A helical minibinder against the adaptor protein ClpS

How can a small protein cover nonpolar side chains that lie among acidic ones? Nonpolar groups tend to gain from burial, whereas carboxylates pay for losing their water unless they find other partners. This site on ClpS, the bacterial adaptor for the ATP-dependent Clp protease, has both kinds, spread over helices, loops and a strand.

The target sequence is: MGIGFEVEVEKDVQTYIPAKVVVYNDDWHTFEEVIYQIMKAIKCDLETAQNLTWEIHTKGKAVVYEGDFEEALKVANILEEIDLSVEIIL

The starting minibinder, of 82 residues, is: SGRKLRRSLRYMNTIRRLIPRAEAGPSAASLQTIVSLMRTVIAQLEALAAEEDEPEDSEGFDPAEAYRFIDETRAFIARALQ

Predicted complex (target, then binder):
């Protein structure tokens, strides 16, 4: 038996570029619209989306996703389907 | 108001944040990933610029600026891949 490399899966690098997706509060979306769209975008449970929506409302903004830049782009696009105000931070 | 302007600024700012990463001398694989992301984002900006919208949605948005930004980004990509 040859030398045992710990073979990490070879997709280690299409290169993780960390990013954050921020949603800003606005005056024209209902809580329910924001909750649903957050659940759709980041595939979280109801409680998580409710907490994030409350944070957006009370703090003016929240980081709703933190992870890979490519996934962050997808998340931002889904949030913008209902015209939420979104920013990606690196 | 200013839906197109807000989205175009997000796309442009995303590109602006990627440029230093591409300039920092990344690995070839990292550079290809960054370039792929830039291409995706400028395609979104181009589609936005081509939308026919109500005047309210277009307030403050300058399509010529968007197309110039797209051209500059494509030129940057071409240089980065040489």
């Amino acid at each position: 038996m040859g030398i045992g490399f710990e073979v990490e899966v070879e997709k280690d690098v299409q290169t993780y570029i960390p990013a954050k997706v921020v949603v800003y509060n606005d005056d024209w979306h209902t809580f329910e619209e924001v909750i649903y769209q957050i659940m759709k975008a980041i595939k979280c449970d109801l409680e998580t989306a409710q907490n994030l929506t409350w944070e957006i409302h009370t703090k003016g903004k929240a980081v709703v996703y933190e992870g890979d830049f490519e996934e962050a782009l997808k998340v931002a696009n889904i949030l913008e389907e209902i015209d939420l105000s979104v920013e990606i931070i690196l | 108001s200013g839906r197109k302007l807000r989205r175009s600024l997000r796309y442009m700012n995303t590109i602006r944040r990627l440029i230093p990463r591409a300039e920092a001398g990344p690995s070839a694989a990292s550079l290809q990933t960054i370039v792929s992301l830039m291409r995706t984002v400028i395609a979104q900006l181009e589609a936005l610029a081509a939308e026919e919208d109500e005047p309210e949605d277009s307030e403050g948005f300058d399509p010529a600026e968007a197309y110039r930004f797209i051209d500059e980004t494509r030129a940057f990509i071409a240089r980065a891949l040489q």

Nothing here is measured in a laboratory: both the structures and the effect of each replacement are computed by a model. At the start, the binder's first helix reaches from target Asp83 to Phe69 and Leu90, while its second helix meets target Thr15, Phe69, Glu70 and Leu73. Each variant is made from the best design so far and compared with it.

Variant 1. The replacement p.Ser30Val alters a serine in the binder's second helix that only grazes target Thr15. It is expected to hurt greatly, and the starting design stands. The model cannot place the variant reliably, and so faint an original contact does not explain so large an effect.

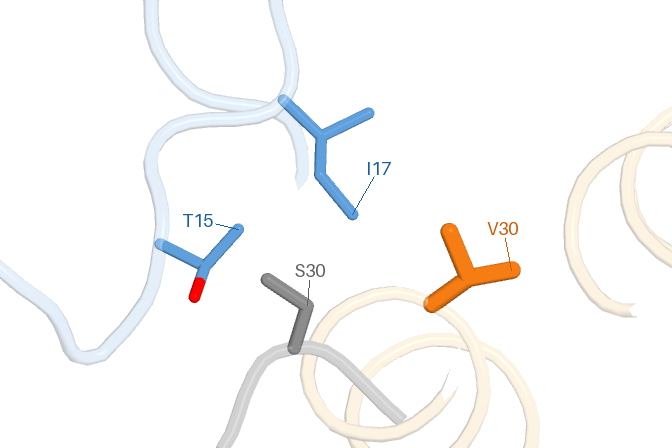
The replacement p.Ser30Val is laid onto the earlier design's pose, with the old side chain gray, the new one orange and target Thr15 and Ile17 blue. Only one of the repeated predictions is pictured each time, with dashes for its possible hydrogen bonds; a bond that most other predictions lack is treated as absent in the text.

Variant 2. In the first helix, p.Arg10Gly removes a side chain that lies against target Ala76 and Glu80, hydrogen-bonds to Asn77 and forms a salt bridge with Glu80. By the model, this variant is far less likely to bind. No dependable arrangement emerges; glycine gives up the side-chain contacts and may also loosen the helix.

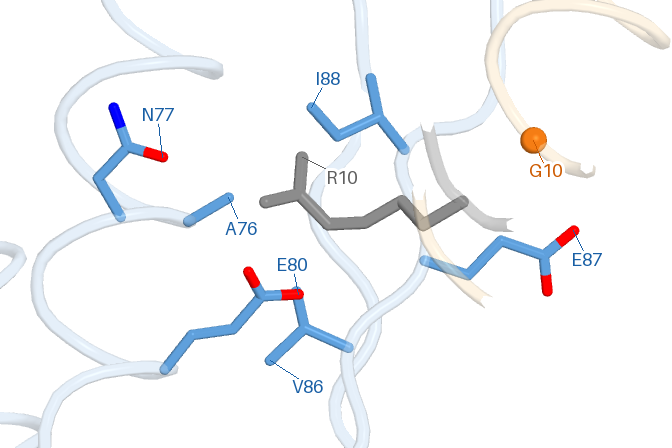
The site of p.Arg10Gly is shown with target Ala76, Asn77 and Glu80.

Variant 3. With p.Leu18Ser, a small polar residue replaces a first-helix leucine that rests on target Phe69. Predicted binding becomes much less likely. The new contacts are uncertain, but a hydroxyl group is probably a poor substitute for hydrocarbon against an aromatic ring.

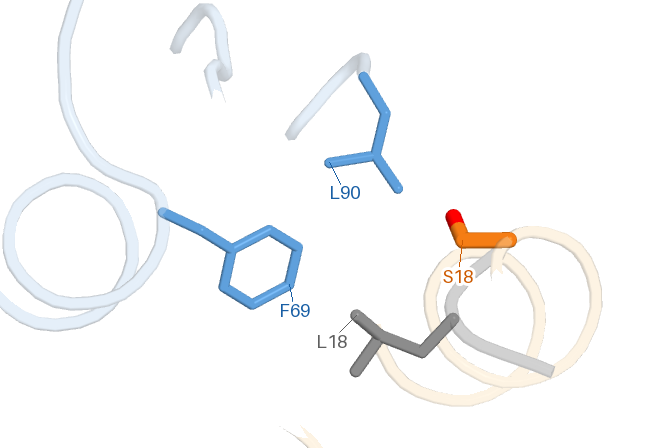
Laid onto the earlier design's pose, p.Leu18Ser appears beside target Phe69 and Leu90.

Variant 4. Binder Thr14, one turn earlier, also touches target Phe69, and p.Thr14Met makes it longer and more flexible. This replacement is expected to hurt. The model settles on no clear complex, so crowding near the ring is only a possible cause.

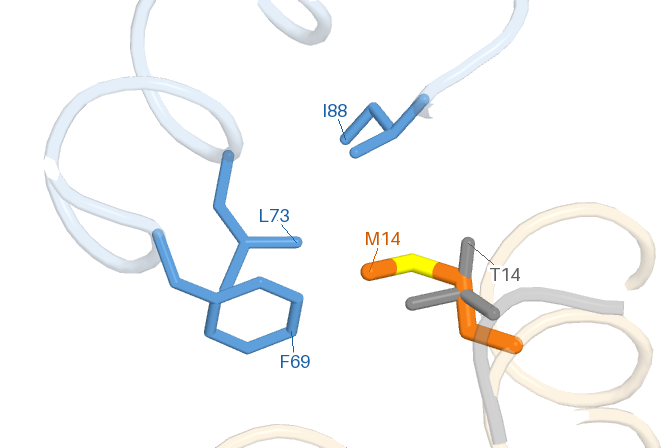
Target Phe69, Leu73 and Ile88 are drawn around p.Thr14Met.

Variant 5. The replacement p.Leu18Ala trims the leucine on target Phe69 to a methyl side chain. The model rates binding as far less likely and leaves the geometry unresolved. Nonpolar character alone seems insufficient, perhaps because alanine cannot reach the ring.

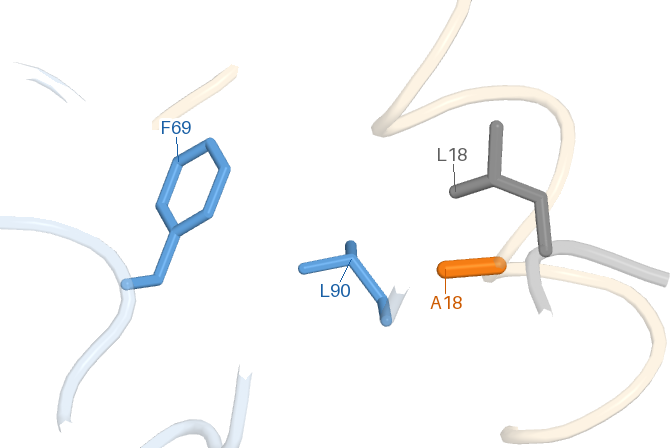
The replacement p.Leu18Ala is shown with target Phe69 and Leu90.

Variant 6. In p.Arg10Trp, a broad indole replaces the arginine that meets target Ala76, Asn77 and Glu80. The variant is less likely to bind, by the model, though the setback is smaller than with glycine. Its placement is uncertain; the rigid ring may fit too poorly to repay the lost polar contacts.

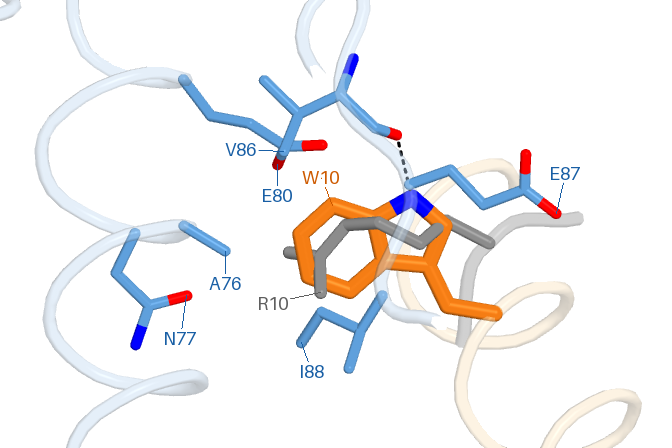
The site of p.Arg10Trp appears with target Ala76, Asn77, Glu80 and Ile88.

Variant 7. The replacement p.Thr14Ala shrinks the first-helix threonine beside target Phe69. The model expects it to hurt and offers no trustworthy structure. Since both a longer and a shorter side chain fare worse, threonine's size or branched shape may suit this space.

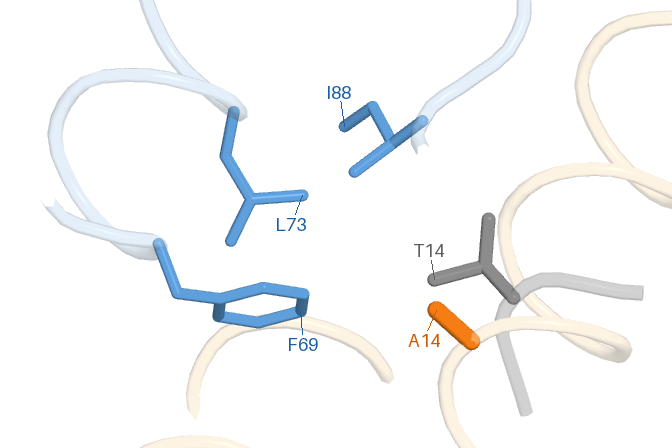
The replacement p.Thr14Ala is drawn with target Phe69, Leu73 and Ile88.

Variant 8. With p.Leu18Val, the binder side chain facing target Phe69 stays branched and nonpolar but loses a carbon. This is expected to hurt severely, so the starting design remains the best design so far. The contacts cannot be assigned, but valine, alanine and serine are all shorter than leucine, which suggests that reach matters.

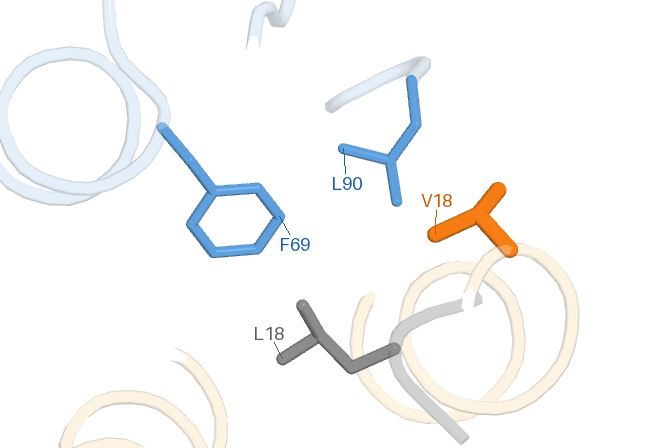
Laid onto the earlier design's pose, p.Leu18Val is seen with target Phe69 and Leu90.

Variant 9. The replacement p.Arg10Leu puts a medium-sized hydrocarbon in place of the arginine that touches target Ala76 and bonds to Asn77 and Glu80. By the model, the variant is far more likely to bind, and it becomes the best design so far. Leu10 nestles against target Glu80, Glu87 and Ile88. Elsewhere, binder Gln44 gains a hydrogen bond to target Asn77, and binder Val41 leaves target Leu73. Leucine plausibly fills a space between the target's helix and strand that glycine leaves empty and that arginine and tryptophan fit less well.

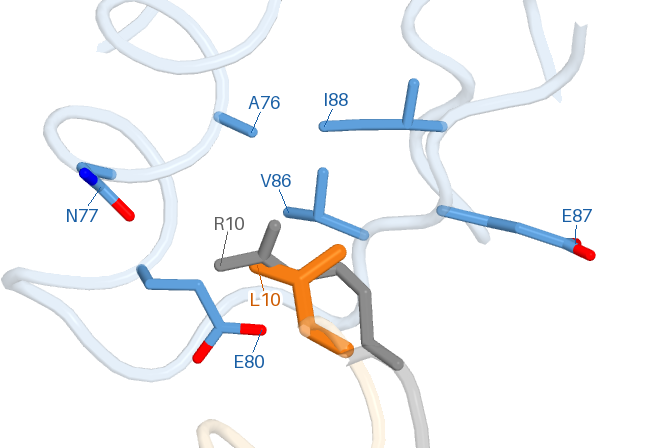
The site of p.Arg10Leu is shown with target Asn77, Glu80, Glu87 and Ile88.

Variant 10. With Leu10 carried forward, p.Arg6Thr replaces a first-helix arginine that lies against target Asp83 and forms a salt bridge with it. The change is expected to hurt and is not kept. Thr6 merely brushes target Glu80, and binder Arg17 loses its packing against target Glu87. The missing charge pair is the likeliest cause.

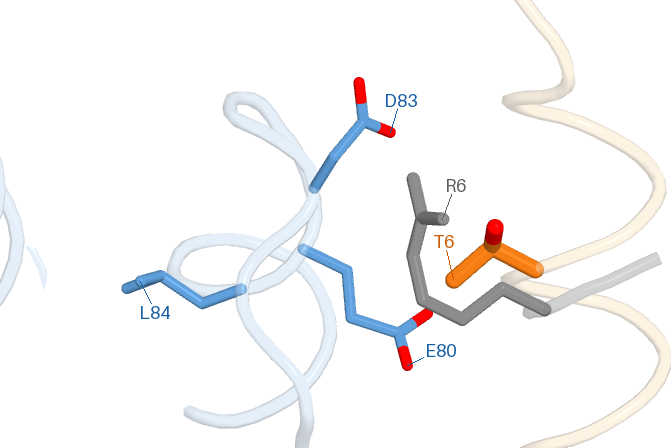
Target Glu80, Asp83 and Leu84 are drawn beside p.Arg6Thr.

Variant 11. In p.Arg6Leu, the same partner of target Asp83 becomes nonpolar. The model finds binding much less likely and gives no reliable placement. Neither leucine nor threonine can pair with a carboxylate as arginine does, so this position appears to need a long, positive side chain.

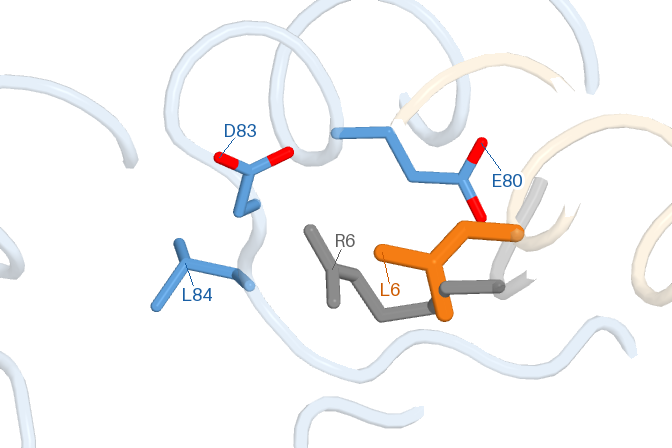
The replacement p.Arg6Leu appears with target Glu80, Asp83 and Leu84.

Variant 12. The replacement p.Arg17Gln alters a first-helix arginine that lies along target Glu87, Ile89 and Leu90, with a salt bridge to Glu87 and a hydrogen bond to the Ile88 backbone. It is expected to help greatly and is carried forward. Gln17 hydrogen-bonds to the backbone of both Ile88 and Leu90 and still rests on Leu90. An amide can both donate and accept hydrogen bonds, which may suit the exposed backbone well enough to outweigh the lost salt bridge.

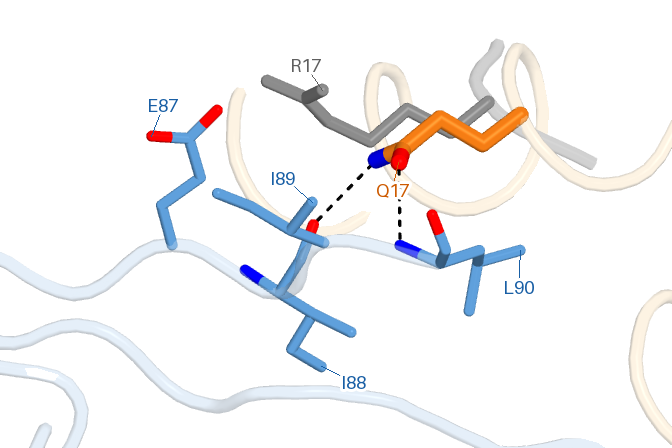
The site of p.Arg17Gln is shown with target Glu87, Ile88, Ile89 and Leu90.

Variant 13. In the second helix, p.Leu37His changes a leucine that contacts target Ile17, Phe69 and Glu70. The result is more likely to bind, by the model, and becomes the best design so far. His37 keeps those neighbors and adds a hydrogen bond to Glu70. Binder Thr40 now also touches and hydrogen-bonds to Glu70, and binder Ile34 meets target Ile17, although binder Thr33 loses its bond to the target Gln14 backbone. Histidine probably suits this boundary by offering both a flat face for packing and a polar edge.

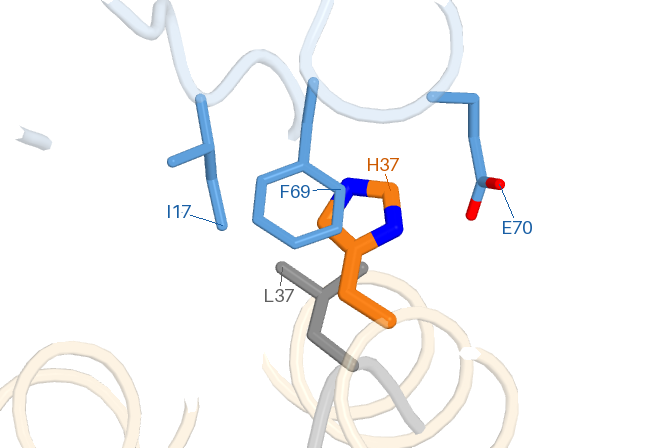
Target Ile17, Phe69 and Glu70 are drawn around p.Leu37His.

Variant 14. The replacement p.Ser30Arg lengthens the second-helix serine, which by now hydrogen-bonds to the backbone of target Gln14. The predicted effect is about neutral, and serine stays. Arg30 keeps that bond, adds one to the target Tyr16 backbone and leans on Thr15. Binder Arg21 gains a bond to the target Leu90 backbone, while binder Arg7 loses its packing on target Glu80. Gains and losses may cancel. Valine, tried in a different background, has no side-chain group for such bonds, which might explain the contrast.

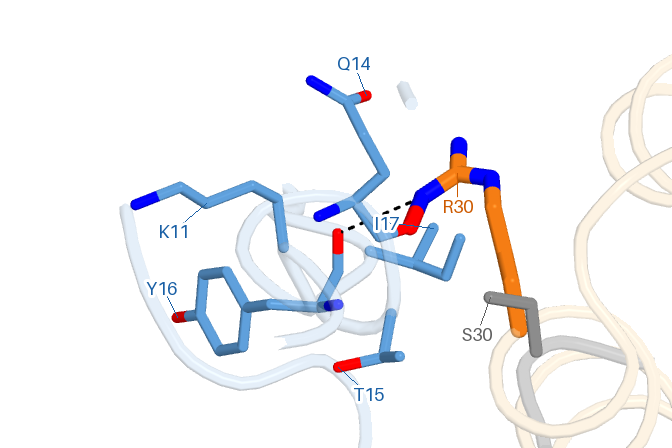
The replacement p.Ser30Arg is shown with target Gln14, Thr15 and Tyr16.

Variant 15. With p.Thr40Tyr, an aromatic ring replaces the second-helix threonine that touches and hydrogen-bonds to target Glu70. The model expects this to hurt, so threonine is retained. Tyr40 lies against target Glu70 and Leu73 without the hydrogen bond. Binder Arg6 loses its salt bridge to target Glu80, while binder Arg7 gains one and shifts its packing from Glu80 to Asn77. Binder Ile34 leaves target Ile17, and binder Arg21 bonds to the target Leu90 backbone. The bulky ring may both cost a useful bond and displace the helices.

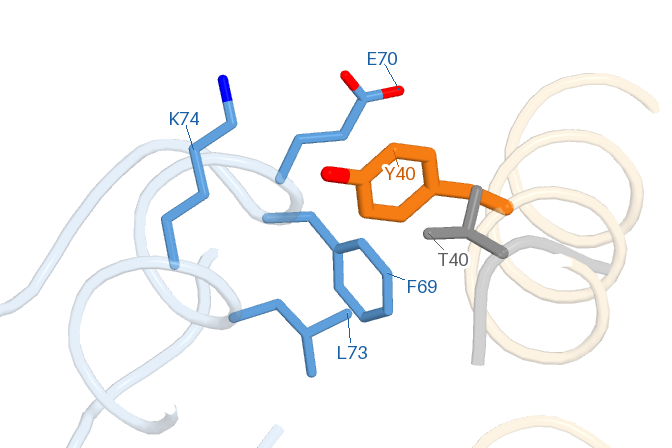
The site of p.Thr40Tyr appears with target Phe69, Glu70, Leu73 and Lys74.

Variant 16. The replacement p.Ile34Glu puts a carboxylate where a second-helix isoleucine meets target Ile17. By the model, binding is about as likely as before, and isoleucine stays. Glu34 makes no lasting contact with the target, binder His37 parts from Ile17, and both His37 and binder Thr40 lose their hydrogen bonds to target Glu70. These losses do not explain the unchanged outcome, and they caution against giving those bonds too much weight.

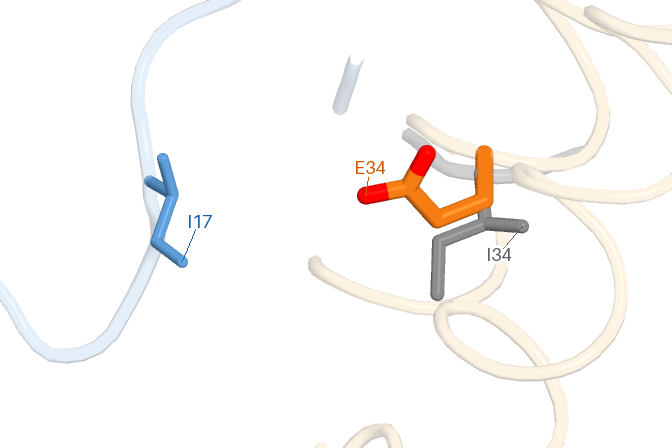
The replacement p.Ile34Glu is drawn beside target Ile17.

The best design overall is variant 13, which carries p.Arg10Leu, p.Arg17Gln and p.Leu37His and is predicted to be far more likely to bind than the start. The model places its interface with confidence.

Its sequence is: SGRKLRRSLLYMNTIRQLIPRAEAGPSAASLQTIVSHMRTVIAQLEALAAEEDEPEDSEGFDPAEAYRFIDETRAFIARALQ

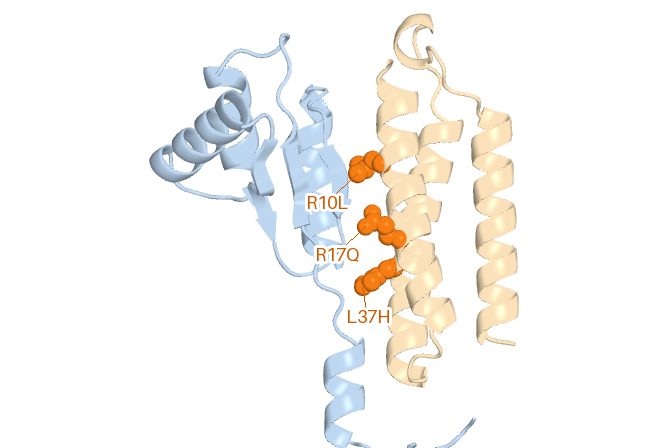
The whole final complex is shown with the target pale blue, the binder pale orange and the side chains that differ from the start as orange spheres.

The predictions favor a binder whose first helix matches each part of this site in shape as well as charge. They call for leucine at binder position 10, between target Glu80 and Ile88, and for threonine at 14 and leucine at 18 against target Phe69. Glutamine is favored at 17, bonding to the backbone of target Ile88 and Leu90, and arginine at 6, pairing with target Asp83 and Glu80. On the second helix they favor histidine at 37, where target Phe69 meets Glu70, a compact polar threonine at 40, and serine or arginine at 30, while position 34 tolerates glutamate.

They argue against shortening binder Leu18, resizing Thr14, removing the charge at 6, or placing glycine or tryptophan at 10, valine at 30 or tyrosine at 40. Acidic as this target is, arginine is favored only selectively: at binder positions 10 and 17, a suitable neutral side chain is predicted to do better than one that forms a salt bridge.